Shaping a minibinder against a Polaribacter response regulator

Our target was a response regulator from Polaribacter, or possibly a single domain of it. The site was a largely helical surface bordered by loops, and the binder facing it was a minibinder of 72 residues.

Target sequence: MMLQNQSICIIDDDEVYKFFMQRILKIKKLTENIITFPDGEEAYNFINENKQNPEKLPDLIFLDINMPIMNGFQFMEEYTKLAPQIAKKIIIYMVTSSIDPVDLERSKNFKEISDFVTKPITAEVLQKIVDSLKV

Starting binder sequence: SIPEAMRRVQEAREAASAVDEDGPELRRLAEAKLDRYRRMYEDGGDRGETLRLLLEFVAFLKFMKAEYEAAQ

Predicted starting complex, target first:
Amino acid sequence: MMLQNQSICIIDDDEVYKFFMQRILKIKKLTENIITFPDGEEAYNFINENKQNPEKLPDLIFLDINMPIMNGFQFMEEYTKLAPQIAKKIIIYMVTSSIDPVDLERSKNFKEISDFVTKPITAEVLQKIVDSLKV
Amino acid sequence: SIPEAMRRVQEAREAASAVDEDGPELRRLAEAKLDRYRRMYEDGGDRGETLRLLLEFVAFLKFMKAEYEAAQ
Repeated sequence: MMLQNQSICIIDDDEVYKFFMQRILKIKKLTENIITFPDGEEAYNFINENKQNPEKLPDLIFLDINMPIMNGFQFMEEYTKLAPQIAKKIIIYMVTSSIDPVDLERSKNFKEISDFVTKPITAEVLQKIVDSLKV
Repeated sequence: SIPEAMRRVQEAREAASAVDEDGPELRRLAEAKLDRYRRMYEDGGDRGETLRLLLEFVAFLKFMKAEYEAAQ
């Protein structure tokens, strides 16, 4: 049996929520590598700088929609242009306090968005999402 | 109101302290968030919305404690 060493990225301006996510991921031993950014711009720059270094890139991104500077959909607008150059498949979950029809419709413009999840993410849901990546 | 806002700030501090294994770090992060809400309230924004956000924050801190206990 192979150990799963997924790299998980959290893009969210809420430092308390990021702290929570990191603690749950560690308690449940879901990852050994967690990367965080406070906004879409810092996250985009990191991914662009490392687009051909798959070992530095995350396997899974939790992307908050409501952030200052570059919000989640603004990030996706730039990310989708970059995606063909990225040397790794990255799974993206959009994170929101409530799933709203306008956001669902807007998300259809981005094939790179895997799904939505409501905040706060429970430990059970987090486990299920990470387990689903074992394909 | 100011007394209601102060009550909810104190509730958030108590809830953050109850998530005790992360002690000073969670308290530091919680104070930073409470400072942001305090500025929103003082700057004449929607005070009802700010009080609602404070209540949601208290609930989230209690949720954190419950999730940590369940995860262990």

On the target, the site's helical residues were E15, V16, Y17, F19, F20, R23, I24, I27, K28 and A123, while loops supplied D14, P120, I121 and T122. The binder met them with its second and third helices and the loop leading into helix 2.

Each round made a mutation in the best design so far, which we will call the reference, and compared the two. All structures and binding effects here were computed, and it would take experiments to confirm them.

1. We began with L26->S in the binder's helix 2, where leucine rested against target F19. The mutation was predicted to be severely damaging, and the starting design remained the reference. The serine variant could not be placed on the target with confidence. A small polar side chain probably could not replace the hydrophobic cover that leucine gave that aromatic ring.

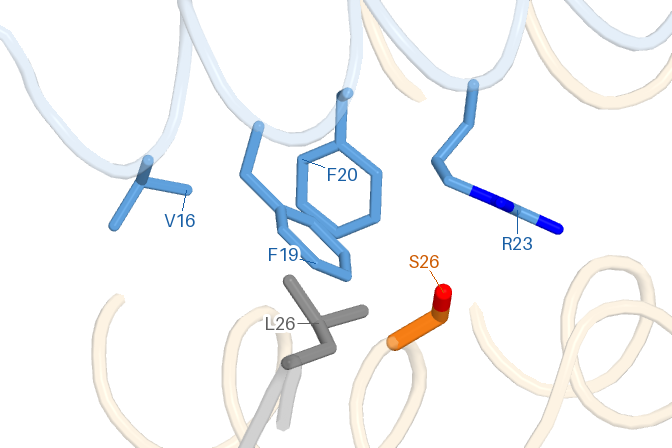
Binder mutation L26->S, with the old side chain in gray, the new one in orange, and target V16, F19, F20 and R23 in blue. Here and below, any dashes link polar atoms that lie close in one sampled model; only those that persist from model to model count as bonds in the text.

2. Next came Y68->F in helix 3, where the binder's tyrosine lay against target F20, R23, I24 and I27. This design was predicted to bind better and became the reference. Phenylalanine kept those neighbours and also reached target F19. Removing the hydroxyl likely let the ring settle into a mostly nonpolar patch without the cost of taking a polar group out of water.

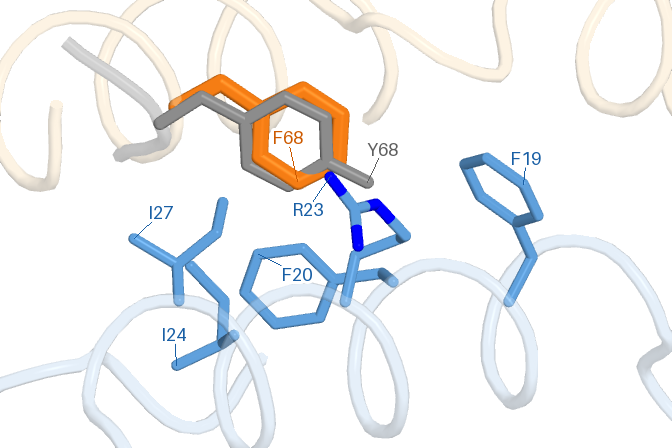
Binder mutation Y68->F among target F19, F20, R23, I24 and I27.

3. On the same helix, F60->Y added a hydroxyl to a ring that touched target V16, Y17, F20 and P120. The predicted effect was neutral, so F60 stayed. Tyrosine had the same partners, and binder M64 picked up target V16. The aromatic ring seemed to be what counted here, with the hydroxyl accommodated but adding little.

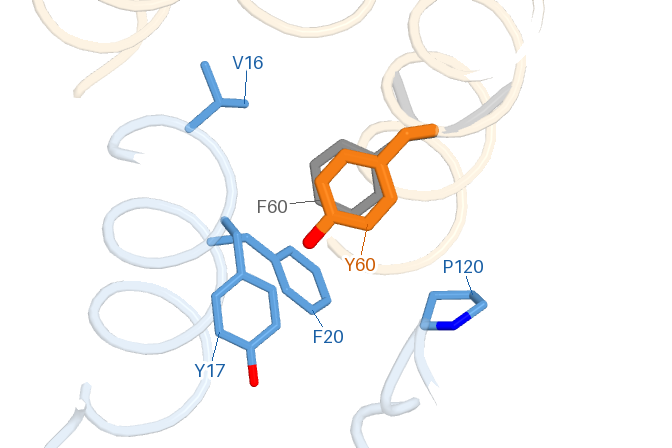
Binder mutation F60->Y with target V16, Y17, F20 and P120.

4. E67->Q altered a helix 3 glutamate that leaned on target F20 and T122 and hydrogen bonded to the backbone of target A123. The predicted effect was positive, and Q67 joined F68 in the reference. Glutamine preserved those interactions, while binder D20 gained contact with target R23 and binder A71 eased away from target I27. A neutral amide plausibly kept the hydrogen bond while sparing the cost of a charge beside a hydrophobic ring.

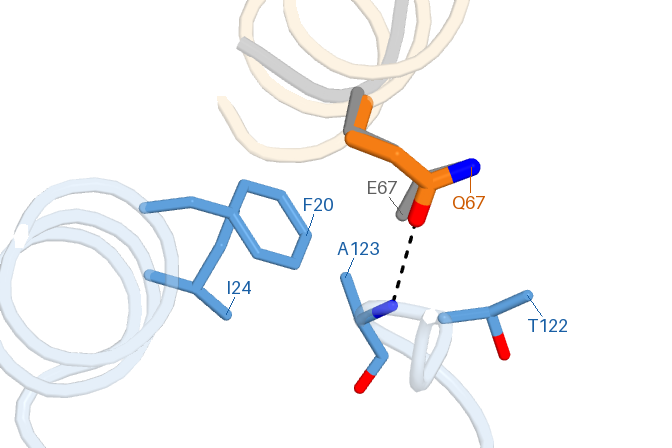
Binder mutation E67->Q beside target F20, I24, T122 and A123.

5. Back in helix 2, A30->Y enlarged an alanine that only grazed target V16. By the model, this variant was far less likely to bind, and it was dropped. Tyrosine did press against V16, but binder D22 lost its packing with target F19 and R23, and binder E25 lost F19. The bulky ring may have wedged that side of the binder away, so that a local gain disturbed the wider fit.

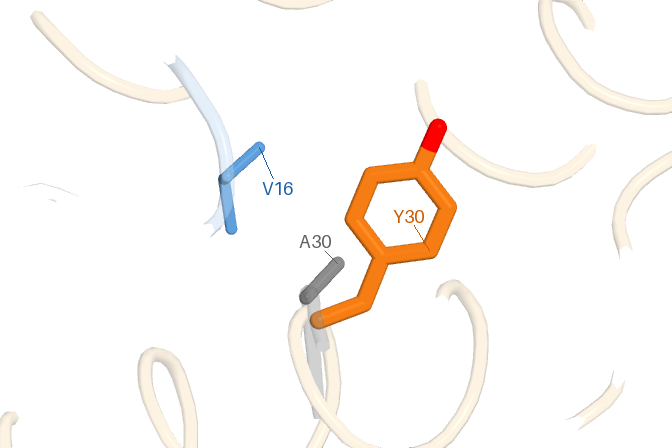
Binder mutation A30->Y next to target V16.

6. Q67->R returned to the helix 3 glutamine, with its contacts to target F20 and T122 and its hydrogen bond to the A123 backbone. The predicted effect was strongly negative, so Q67 was retained. Arginine held only F20. Since glutamate and glutamine both made the backbone bond, the likely explanation was that this spot suited their length, and the longer, positively charged arginine could not adopt the same geometry.

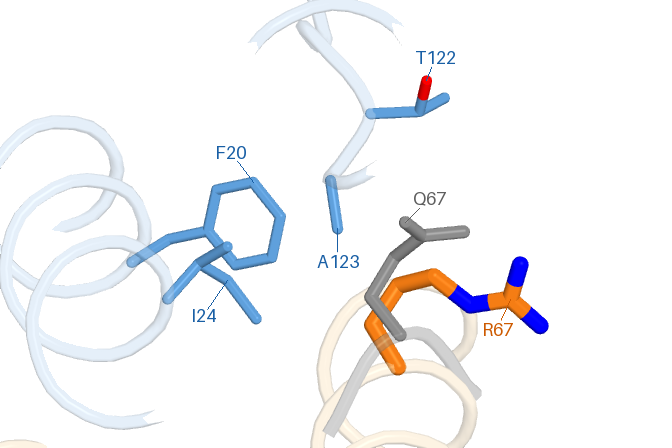
Binder mutation Q67->R beside target F20, I24, T122 and A123.

7. In the binder loop before helix 2, E21->V replaced a glutamate that formed a salt bridge with target R23. The mutation was predicted to be tolerated, with no gain, and the reference stood. Valine merely brushed R23. That salt bridge was apparently dispensable, perhaps because neighbouring binder D20 could still offer the arginine a negative charge.

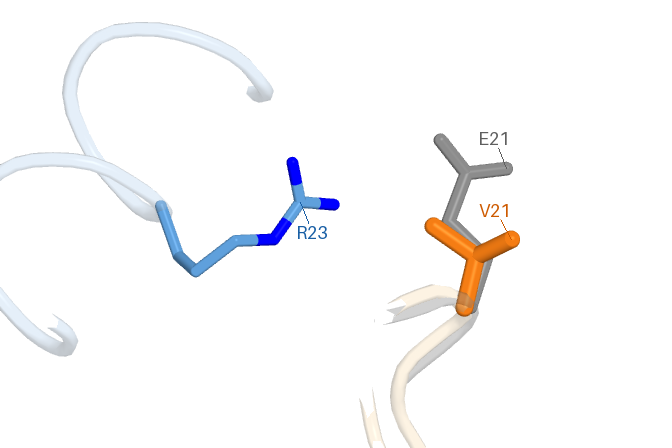
Binder mutation E21->V near target R23.

8. E21->M exchanged the same loop glutamate, the salt bridge partner of target R23, for methionine. This design was predicted to bind worse, and E21 stayed. Like valine, methionine made only glancing contact with R23, so the missing salt bridge alone could not account for the difference. A longer nonpolar chain may have suited the loop less well, but the contacts did not settle it.

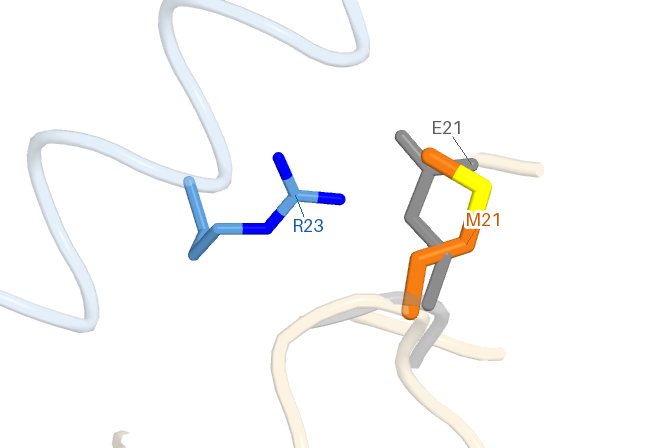
Binder mutation E21->M near target R23.

9. One position earlier in the loop, D20->Y replaced an aspartate that lay against target R23 and formed a salt bridge with it. Predicted binding was about the same, leaving the reference unchanged. Tyrosine contacted target F19 and R23. Meanwhile binder D22 lost R23, and binder F68 shifted from target F19 and F20 to I27. The gains and losses may simply have cancelled.

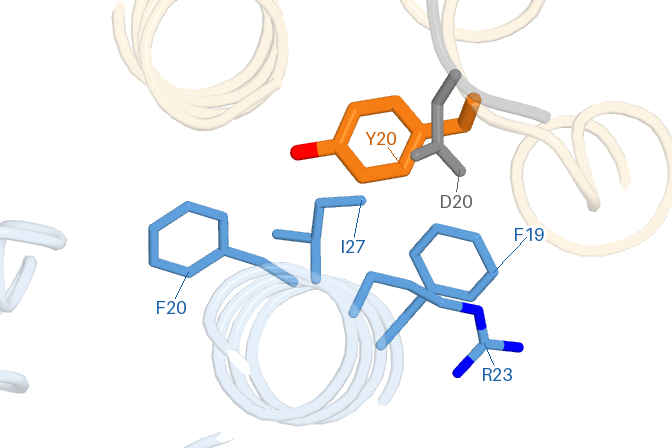
Binder mutation D20->Y with target F19, F20, R23 and I27.

10. Near the end of helix 3, A71->L lengthened an alanine that skimmed target I24, I27 and K28. By the model, the variant was about as likely to bind as the reference, and it was not kept. Leucine made fuller contact with target I27, K28 and A123. At this rim of the interface, the extra surface was perhaps too exposed to be worth much.

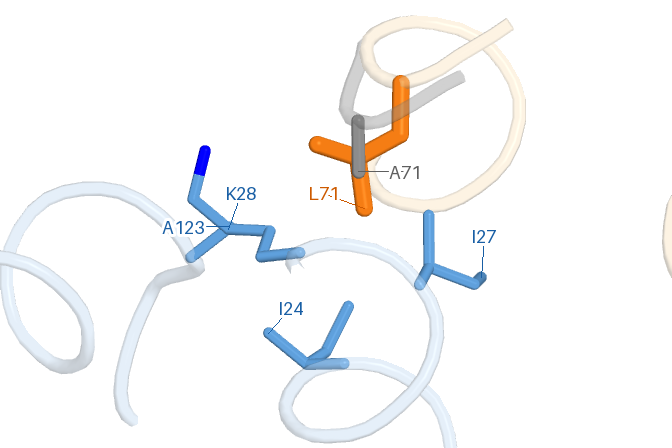
Binder mutation A71->L facing target I24, I27, K28 and A123.

11. A71->Y put an aromatic ring in place of that same alanine and its faint contacts with target I24, I27 and K28. The predicted effect was neutral, and alanine remained. Tyrosine lay against target K28 and A123. Taken with leucine, this suggested a position with room for large side chains but little preference for them.

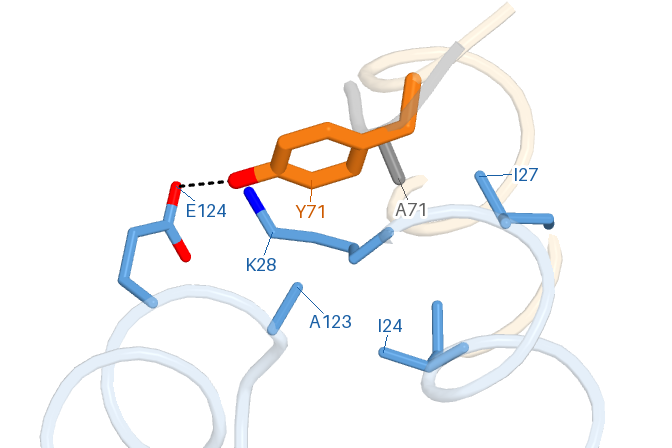
Binder mutation A71->Y facing target I24, I27, K28, A123 and E124.

12. With D20->S we revisited the loop aspartate that touched target R23 and paired with its charge. Serine was predicted to be tolerated, without displacing the reference. It came only lightly against target F19 and R23, while packing against R23 passed from binder D22 to E21. As with tyrosine, the loop seemed able to rearrange and make up for a missing acid.

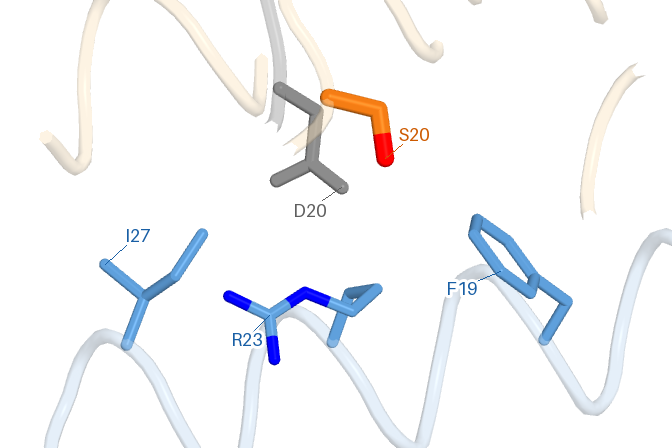
Binder mutation D20->S near target F19, R23 and I27.

13. S1->M changed the binder's first residue, a loop serine with no lasting contact with the target. The predicted effect was negative, so S1 was kept. Methionine found no stable partner either. Elsewhere, binder F68 and A71 gained target I27, while binder D20 and D22 lost packing with target R23, and D22 also with F19. The pose may have shifted, though the contacts did not explain why so remote a mutation would move it.

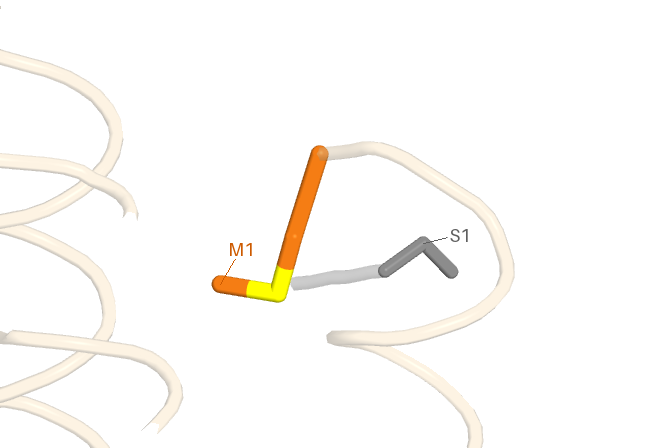
Binder mutation S1->M, with the old binder overlaid on the new pose and no target residue close enough to draw.

14. In helix 2, K33->R swapped a lysine that formed a salt bridge with target D14 and rested on target V16. The design was predicted to bind about equally well, and lysine stayed. Arginine maintained the bridge but gave up V16, and binder A71 gained target I27. Either positive side chain appeared able to serve D14.

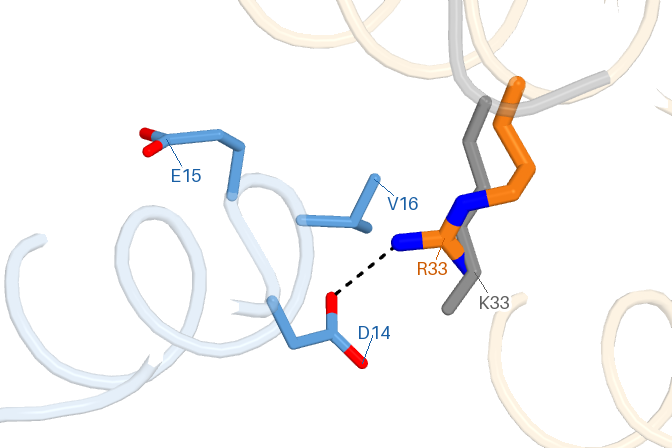
Binder mutation K33->R with target D14, E15 and V16.

15. Q72->N shortened the binder's terminal loop residue, a glutamine in marginal contact with target I27. The variant was less likely to bind, by the model, and was set aside. Asparagine touched I27 just as faintly. Binder F68 and A71 gained I27, but binder D20 lost both its packing and its salt bridge with target R23, and binder K33 lost target V16. Any cost probably lay in that wider shift, since the local contact explained little.

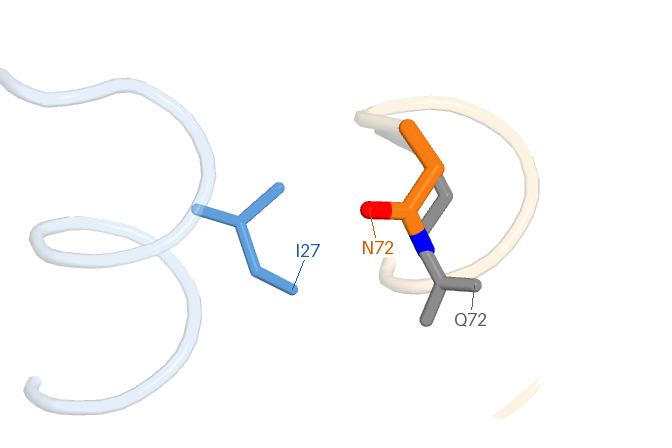
Binder mutation Q72->N near target I27.

16. M64->R replaced a helix 3 methionine nestled against target F19 and F20. This mutation was predicted to be highly damaging, and the reference held. Arginine contacted target F20 and I24 and hydrogen bonded to the backbone of target I121. Around it, target F20 traded binder F63 and Q67 for L26 and L61, and binder F68 lost target F19. A charge in the hydrophobic centre likely disrupted more than a new hydrogen bond could repay.

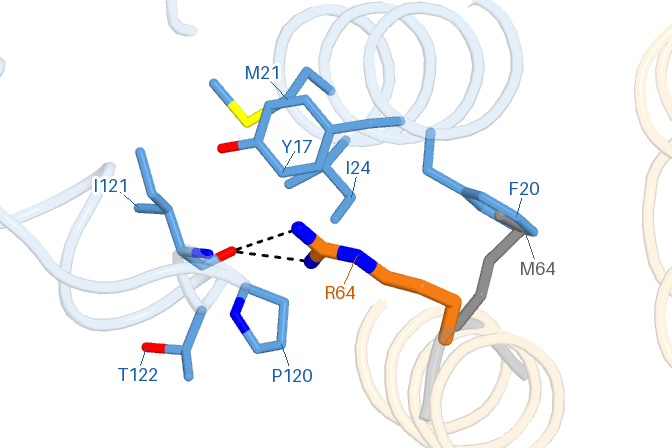
Binder mutation M64->R among target Y17, F20, M21, I24, P120, I121 and T122.

The best design overall was therefore the reference from round 4, carrying Y68->F and E67->Q. It was predicted to bind far better than the starting design, and its interface was modelled with confidence.

Final binder sequence: SIPEAMRRVQEAREAASAVDEDGPELRRLAEAKLDRYRRMYEDGGDRGETLRLLLEFVAFLKFMKAQFEAAQ

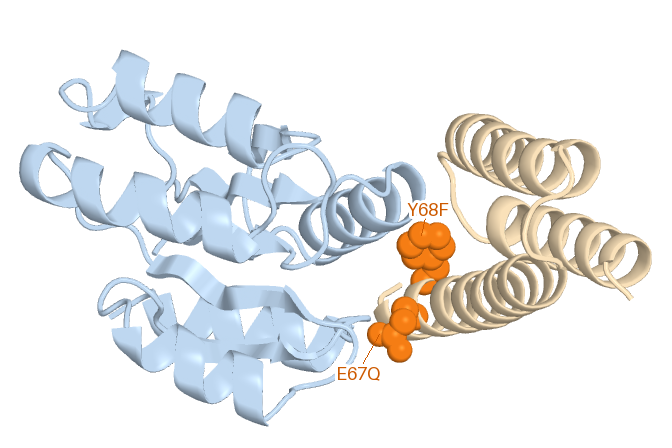
The whole final complex, with the target in pale blue, the binder in pale orange, and the side chains from Y68->F and E67->Q as orange spheres.

So what did this target want from a binder? The predictions favored a hydrophobic centre over target V16, F19 and F20, supplied by binder L26, L29, F57, F60, F63, M64 and F68, although L29, F57 and F63 were never varied. Position 68 did better with phenylalanine than tyrosine, while position 60 accepted either. At binder position 67, they favored neutral glutamine hydrogen bonded to the backbone of target A123.

Around that centre, the predictions allowed more freedom. Lysine or arginine at binder position 33 paired with target D14, and extra bulk at position 71 earned nothing. The binder's acidic loop facing target R23 could spare a charge, though methionine at position 21 was disfavored, as were the mutations tried at either end of the chain. Above all, the predictions argued against a small polar residue at binder position 26, a bulky ring at 30, and arginine at 64 or 67.